The starting design is a nanobody (VHH) that lies against an anti-sigma factor antagonist from Actinoplanes, with its CDR2 running alongside a strand of the target. All structures and binding changes here come from a computational model assessing predicted interfaces, not from measurement.

Target sequence: MPDDYFTILRSPAPGVITVALTGDLDIGARDEIRESLLAAVEDAAPDEARLVVDLRGVRFIDSEAVSAILEGYLAAEAAGIGFRLAGALGIVRRVFDVIGLQHLFES

Starting nanobody: QLQLVESGGGLVQAGGSMRLSCAASGFSSIDIMGWHRQAPGKQRELVAKISGNTITMDDSVKGRFTISRDNTKNTVYLQMNSLKVEDTAVYYCAAEIRSGSYRTIYWGQGTQVTVSS

The predicted pose of the binder on its target:
Amino acid sequence: MPDDYFTILRSPAPGVITVALTGDLDIGARDEIRESLLAAVEDAAPDEARLVVDLRGVRFIDSEAVSAILEGYLAAEAAGIGFRLAGALGIVRRVFDVIGLQHLFES
Amino acid sequence: QLQLVESGGGLVQAGGSMRLSCAASGFSSIDIMGWHRQAPGKQRELVAKISGNTITMDDSVKGRFTISRDNTKNTVYLQMNSLKVEDTAVYYCAAEIRSGSYRTIYWGQGTQVTVSS
């Protein structure tokens, strides 16, 4: 894979849609992250499914990618859909802690 | 004209592997390509689709199936490993095109995949 490659894997299941983000998440991934999460919220709404964003595979994340994730969170909140972050490790987790979003990792 | 040409279906024993291919021709651009399947007596369901770096994959095939796309050939592939009898279905290639605020889905003719025990 190229050094700046990323993947977004959406896995719909009963009651939950998991969106796993992998790789380097920066300005190059921002729009696609936003669009994927907004689409996941739209897909979850008819069934009142929860949305889980899995960050286990993220190697790097910057403020542009965090902003895209936050837009997904705000859209989920507006639609009344549960939203959680999961799996962030090391520096990636610290990014969310520093900006005050650590509560999104709670089940 | 606009065509989706599928290949790769057939009969395989449980535990085996199979690769489906679907080449799209005549399209100026394709937003999403993917695979759906319809088992006897069931509704057509999404198996996997890919757009850019985003993959949507049904949880029942996650870890066993892999979708990939060659944009230079406008071709989508479905690698199916560890096949189970319940994977038996007609598999349909799909291409989704956005035109303004409207989306159109084009379907292939379908290819039979039969998994024997």
């Amino acid at each position: 894979m190229p050094d700046d490659y990323f993947t977004i894997l959406r896995s719909p299941a009963p009651g939950v849609i998991t969106v796993a983000l992998t790789g380097d998440l920066d300005i190059g991934a921002r729009d696609e992250i936003r669009e994927s999460l907004l689409a996941a919220v739209e897909d979850a709404a008819p069934d009142e499914a929860r949305l889980v964003v899995d960050l286990r595979g993220v190697r790097f994340i910057d403020s542009e990618a965090v902003s895209a994730i936050l837009e997904g969170y705000l859209a989920a909140e507006a639609a009344g859909i549960g939203f959680r972050l999961a799996g962030a490790l090391g520096i990636v987790r610290r990014v969310f802690d520093v900006i005050g979003l650590q509560h999104l990792f709670e089940s | 004209q606009l065509q989706l040409v599928e290949s790769g279906g057939g009969l395989v024993q449980a535990g085996g592997s199979m690769r489906l291919s679907c080449a799209a021709s005549g399209f100026s651009s394709i937003d999403i390509m993917g695979w759906h399947r319809q088992a006897p007596g069931k509704q057509r369901e999404l198996v996997a689709k890919i757009s850019g770096n985003t993959i949507t994959m049904d949880d029942s095939v996650k870890g066993r199936f892999t979708i990939s796309r060659d944009n230079t050939k406008n071709t989508v592939y479905l690698q199916m490993n560890s096949l189970k009898v319940e994977d038996t279905a007609v598999y349909y290639c799909a291409a989704e095109i956005r035109s303004g605020s409207y989306r159109t889905i084009y379907w292939g003719q379908g290819t039979q995949v039969t998994v024997s025990s």

Residues are numbered sequentially along each chain, not by an antibody scheme. The backbones of binder N53, I55 and M57 hydrogen-bond to those of target I8 and R10, as in a β-sheet. Binder T54 hydrogen-bonds to E32 and S36 on a target helix, while the binder's framework residues D59 and K62 rest against target L9, S11 and A13.

## Step 1: G52S

What happens when G52, in the binder's CDR2, becomes serine?

The mutation is predicted to diminish binding, so the starting design remains the running best. Glycine only grazes target E32. The serine variant cannot be placed reliably, so its contacts offer no explanation.

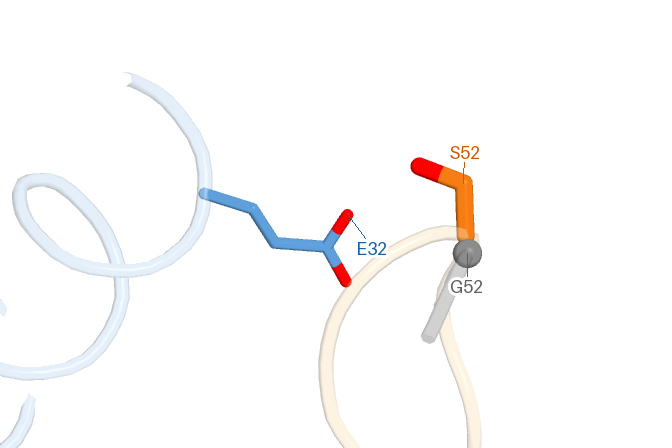
G52S is overlaid on the earlier pose near target E32, with the old side chain gray, the new one orange and target residues blue. In every panel, a dashed line is a polar contact in that particular model; the text goes by what most predictions agree on, which may be fewer bonds.

## Step 2: S51N and I55P

How does CDR2 respond to S51N together with I55P?

The pair underperforms in silico and is dropped. S51 hardly reaches target E32, but I55 rests on target L9 and makes backbone hydrogen bonds with I8 and R10. No dependable pose emerges. Proline lacks a backbone NH and could disrupt strand pairing, though its effect is not isolated.

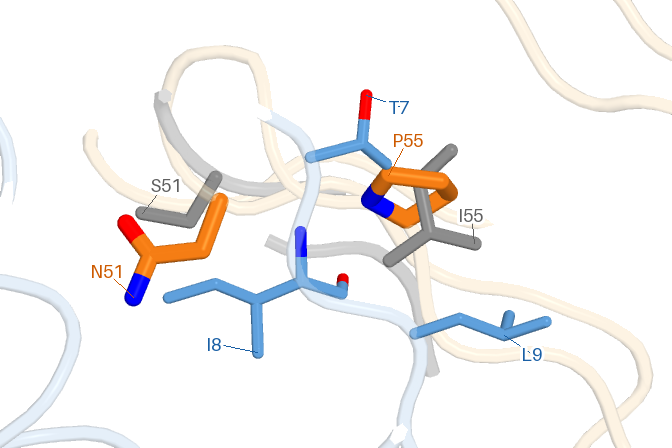
I55P and S51N are overlaid on the earlier pose beside target T7, I8 and L9.

## Step 3: N53F

What does an aromatic ring do at binder position 53?

N53F is predicted to be deleterious and is not kept. Asparagine lies against target F6, and its backbone hydrogen-bonds to I8 and E32. The variant's placement is uncertain, but a purely nonpolar ring may be a poor match for the acidic surroundings.

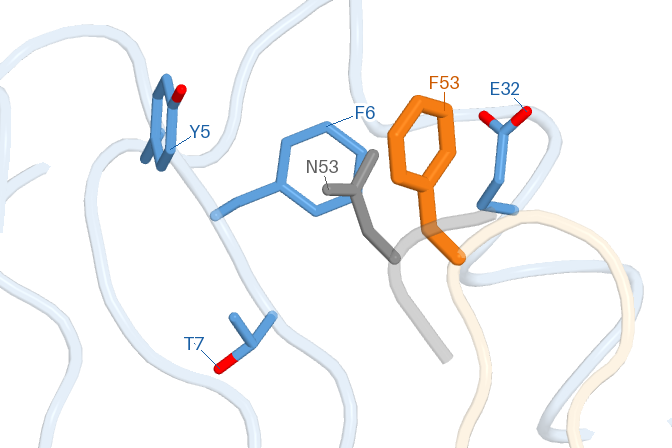
N53F is shown with target Y5, F6, T7 and E32.

## Step 4: G52K

How does lysine fare in place of binder G52?

G52K is predicted to boost binding greatly, and the variant becomes the running best. Where glycine scarcely met target E32, lysine packs against it. Its long side chain probably adds contact area while bringing positive charge to an acidic part of the helix.

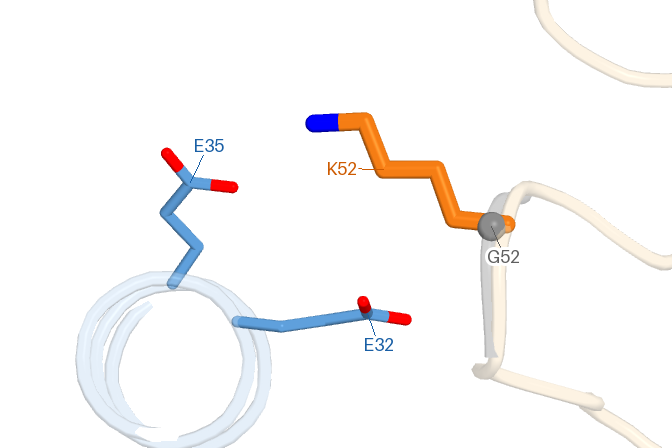
G52K is shown with target E32 and E35.

## Step 5: N53G and T56D

What follows from combining N53G and T56D?

The pair is predicted to be strongly deleterious and is discarded. In the running best, N53 also hydrogen-bonds to target D4 and the F6 backbone, while T56 lies against target R10 and P12. The variant has no reliable pose. Glycine removes a bonding side chain and aspartate puts charge at a packing site, so either could be responsible.

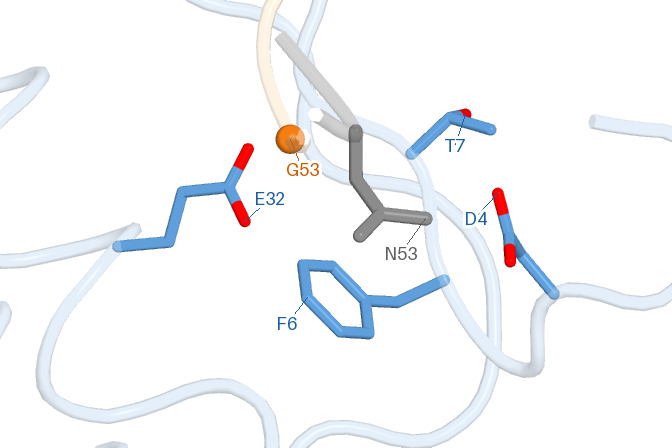
N53G is overlaid on the earlier pose near target D4, F6, T7 and E32.

## Step 6: N53Y

With K52 in place, what is the effect of N53Y?

It underperforms in silico, so asparagine stays. Tyrosine keeps the contact with target F6 and the backbone pairing with I8, and leans on E32, but gives up hydrogen bonds to D4, F6 and E32. Target E32 also loses its contact with binder K52 and its bond to the binder's T54 backbone. These losses apparently outweigh a new hydrogen bond from binder K62 to target S11.

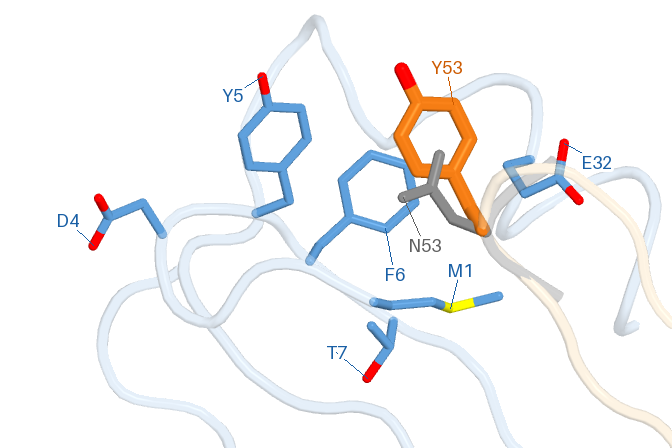
N53Y is shown with target M1, D4, Y5, F6, T7 and E32.

## Step 7: I55Q and T56Y

How do the neighboring mutations I55Q and T56Y fare?

They are predicted to diminish binding sharply and are not kept. The original side chains cover target L9, R10 and P12, and the variant cannot be positioned with confidence. Polar glutamine may suit target L9 poorly, or tyrosine may be too bulky for its site.

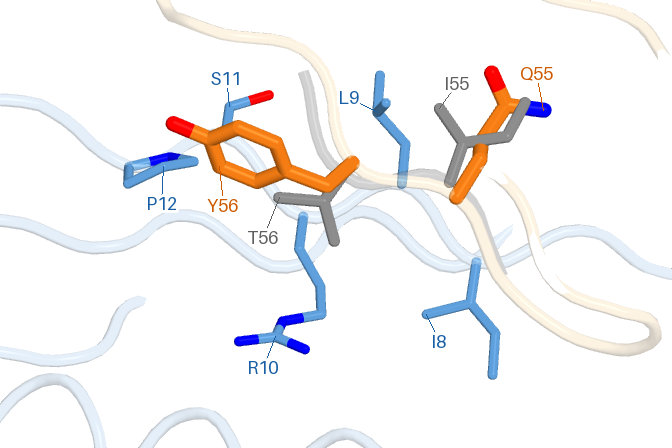
I55Q and T56Y are overlaid on the earlier pose along target I8 through P12.

## Step 8: K52G and N53G

What if binder K52 and N53 both become glycine?

The variant underperforms badly in silico, leaving the running best unchanged. It lacks the side chains that met target E32, D4 and F6, and finds no convincing pose. Adjacent glycines may also make CDR2 too flexible.

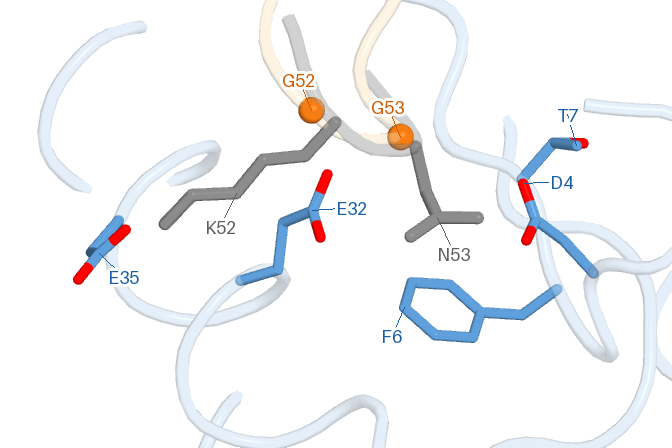
K52G and N53G are overlaid on the earlier pose near target D4, F6, T7, E32 and E35.

## Step 9: M57Y

What comes of replacing binder M57 with tyrosine?

M57Y is predicted to be highly deleterious, so methionine stays. Its steady contact is a backbone hydrogen bond with target R10, which tyrosine could make in principle. With no trustworthy pose for the variant, the contacts do not explain the loss.

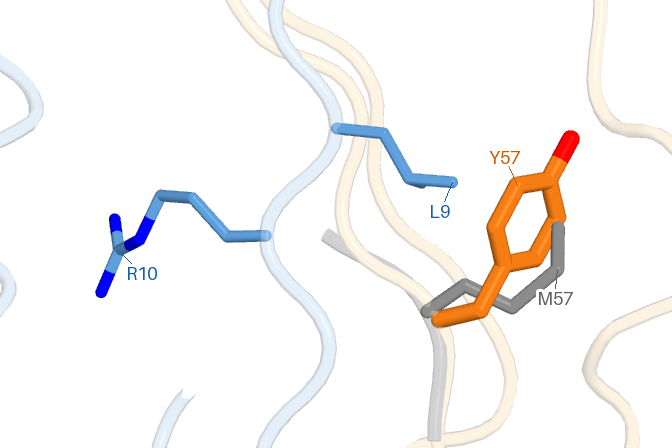
M57Y is overlaid on the earlier pose beside target L9 and R10.

## Step 10: N53R and S101E

How does the design respond to N53R in CDR2 plus S101E in CDR3?

The pair is predicted to be beneficial, and both mutations join K52 in the running best. Arginine preserves the contacts with target F6, I8 and E32, trades the D4 hydrogen bond for one to the P2 backbone, and adds packing against Y5. Its reach plausibly helps. Binder position 101 has no lasting target contact before or after, but its contribution cannot be separated.

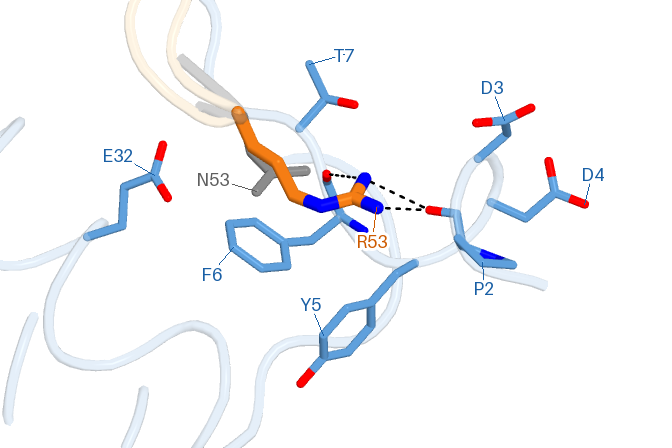
N53R is shown with target P2 through T7 and E32.

## Step 11: R53G

What does glycine alone do at binder position 53?

R53G is predicted to diminish binding severely, and arginine is retained. No reliable pose is found. Glycine cannot reproduce arginine's reach to target P2, Y5 and F6, suggesting that this position supplies more than backbone pairing.

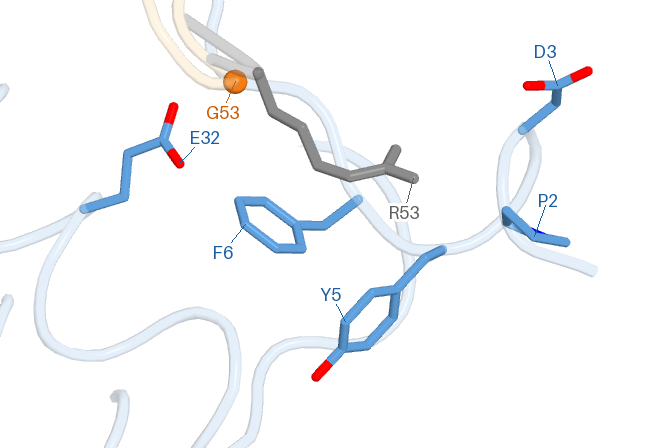
R53G is overlaid on the earlier pose near target P2, D3, Y5, F6 and E32.

## Step 12: R53N and T56I

What happens when R53N is paired with T56I?

The combination is predicted to be about neutral, and the running best stands. Asparagine still touches target F6 and bonds to I8 and E32, but lacks arginine's Y5 contact and its bonds to the P2 and F6 backbones. Isoleucine stays against target R10, losing threonine's hydrogen bond to it and the P12 contact. The two effects may be small or may offset each other.

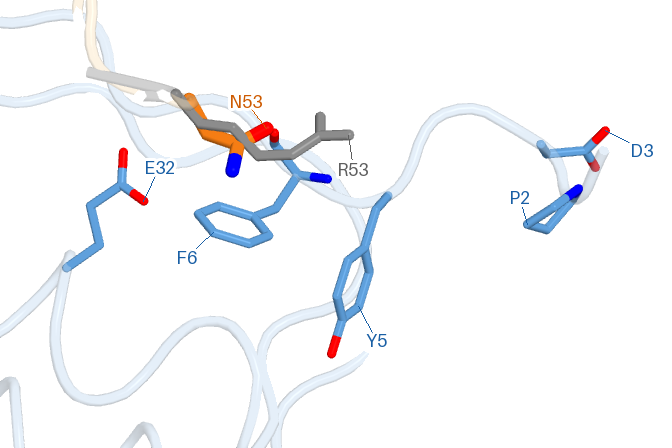
R53N is shown with target P2, D3, Y5, F6 and E32.

## Step 13: R53Q and M57G

Where do R53Q and M57G leave the design?

It performs about equally in silico, and neither mutation is adopted. Glutamine rests on target D4 and Y5 without arginine's hydrogen bonds, and binder position 57 loses its backbone bond to target R10. The binder sits in a different pose, so this does not show that the original arrangement tolerates either mutation.

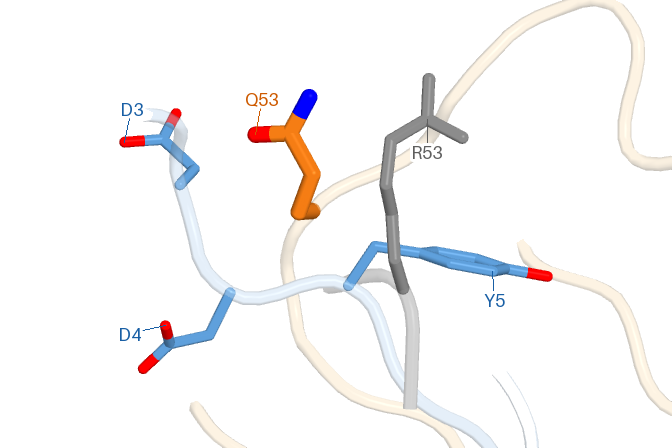
R53Q is shown near target D3, D4 and Y5, with the old binder overlaid on the new pose.

## Step 14: T56A

What is the effect of alanine in place of binder T56?

T56A is predicted to be strongly deleterious and is dropped. Threonine hydrogen-bonds to target R10 and packs against R10 and P12, whereas the alanine variant has no dependable placement. A lone methyl group is probably too small to maintain that packing.

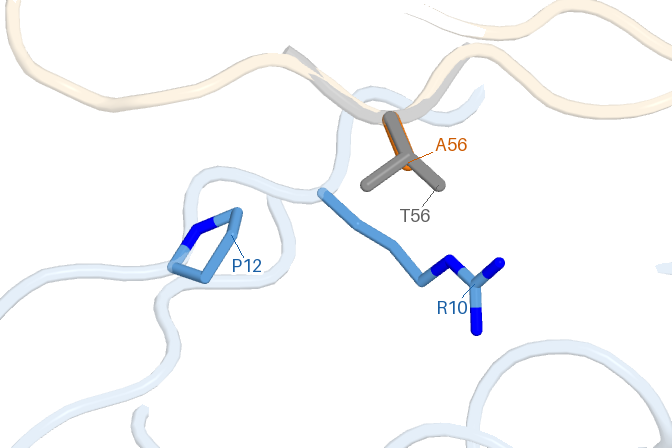
T56A is overlaid on the earlier pose beside target R10 and P12.

## Step 15: I32W and T56I

How does I32W, in the binder's CDR1, fare alongside T56I?

The pair outperforms the running best in silico, and both mutations are carried forward. Isoleucine keeps only threonine's packing against target R10, and binder position 32 makes no steady target contact in either form. Hydrogen bonds from binder T54 to target S36 and from binder D59 to target P12 also disappear. The contacts therefore do not explain the gain, and neither mutation can take sole credit, although β-branched isoleucine generally suits a strand.

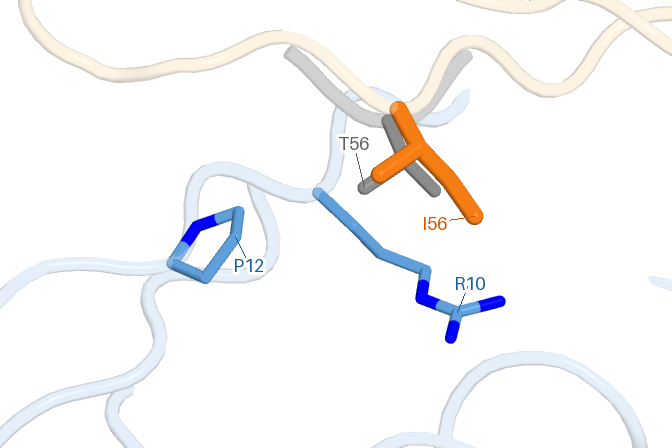
T56I is shown with target R10 and P12.

## Step 16: K52Y and R53L

What do K52Y and R53L do together?

They are predicted to diminish binding greatly and are discarded. K52 lies against target E32, and R53 now hydrogen-bonds to the backbones of target D3 and F6. The variant's pose is uncertain, but removing two positive charges near acidic residues, along with arginine's hydrogen-bond donors, is a plausible cause.

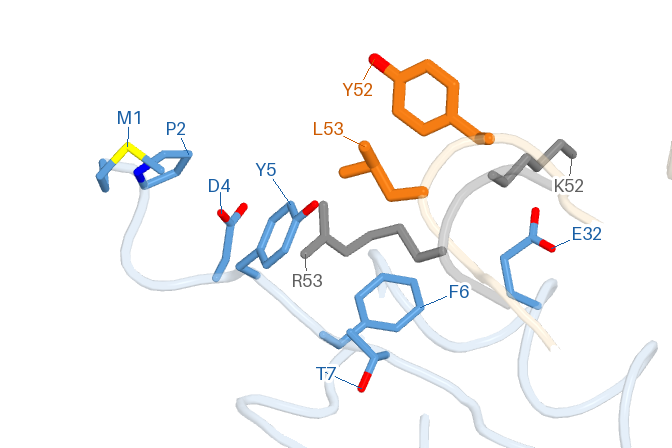
K52Y and R53L are shown with target M1, P2, D4 through T7 and E32.

## Step 17: T54A and I55L

How does the binder respond to T54A with I55L?

The variant underperforms by a wide margin in silico and is not kept. T54 touches target I8 and hydrogen-bonds to E32, while I55 pairs with the target strand and contacts L9. No reliable pose emerges. Alanine removes a hydroxyl and both mutations remove β-branching, so either may contribute.

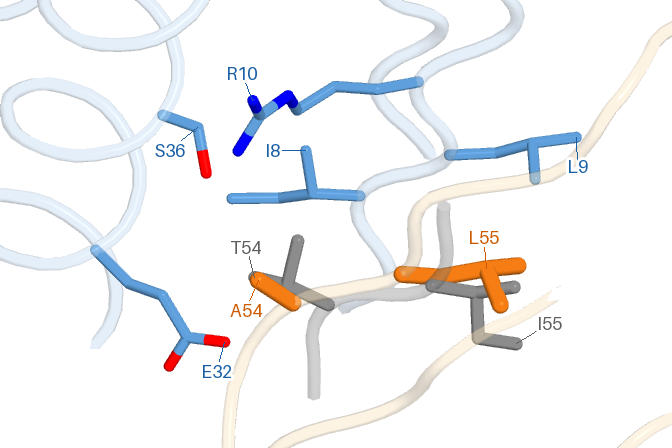
T54A and I55L are overlaid on the earlier pose near target I8, L9, R10, E32 and S36.

## The overall best design

The best design carries I32W, G52K, N53R, T56I and S101E. It far outperforms the start in silico, and its interface is predicted with moderate confidence.

Final nanobody: QLQLVESGGGLVQAGGSMRLSCAASGFSSIDWMGWHRQAPGKQRELVAKISKRTIIMDDSVKGRFTISRDNTKNTVYLQMNSLKVEDTAVYYCAAEIRSGEYRTIYWGQGTQVTVSS

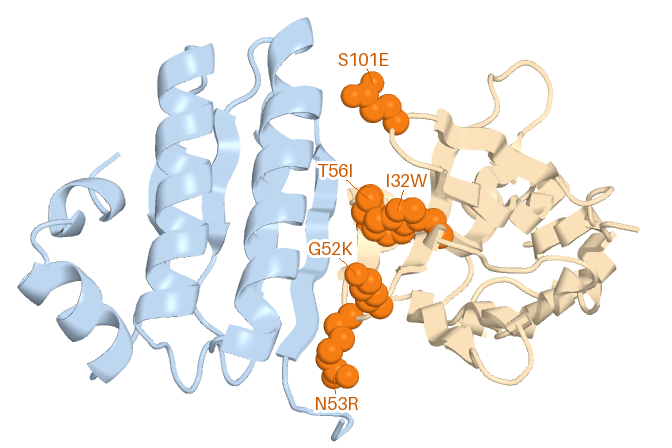
The final complex is shown with the target pale blue, the binder pale orange and side chains that differ from the start as orange spheres.

## What this target wants from a binder

The predictions favor a CDR2 that pairs with target I8 and R10 through the backbones of binder positions 53, 55 and 57, supported by framework D59 and K62. Lysine at binder position 52, against target E32, gives the clearest single gain. At binder position 53, the predictions favor a long hydrogen-bond donor such as arginine that reaches the target's N-terminal backbone, though its gain comes jointly with S101E.

Along the binder strand, the favored residues are threonine at 54 to bond with target E32, isoleucine at 55 against target L9, β-branched isoleucine or threonine at 56 against target R10, and methionine at 57. Binder W32 and E101 have no demonstrated role of their own.

The predictions disfavor serine at binder position 52, glycine, phenylalanine or tyrosine at 53, alanine at 56 and tyrosine at 57. On the weaker evidence of paired mutations, they also argue against replacing T54 or I55, or removing both positive charges at 52 and 53.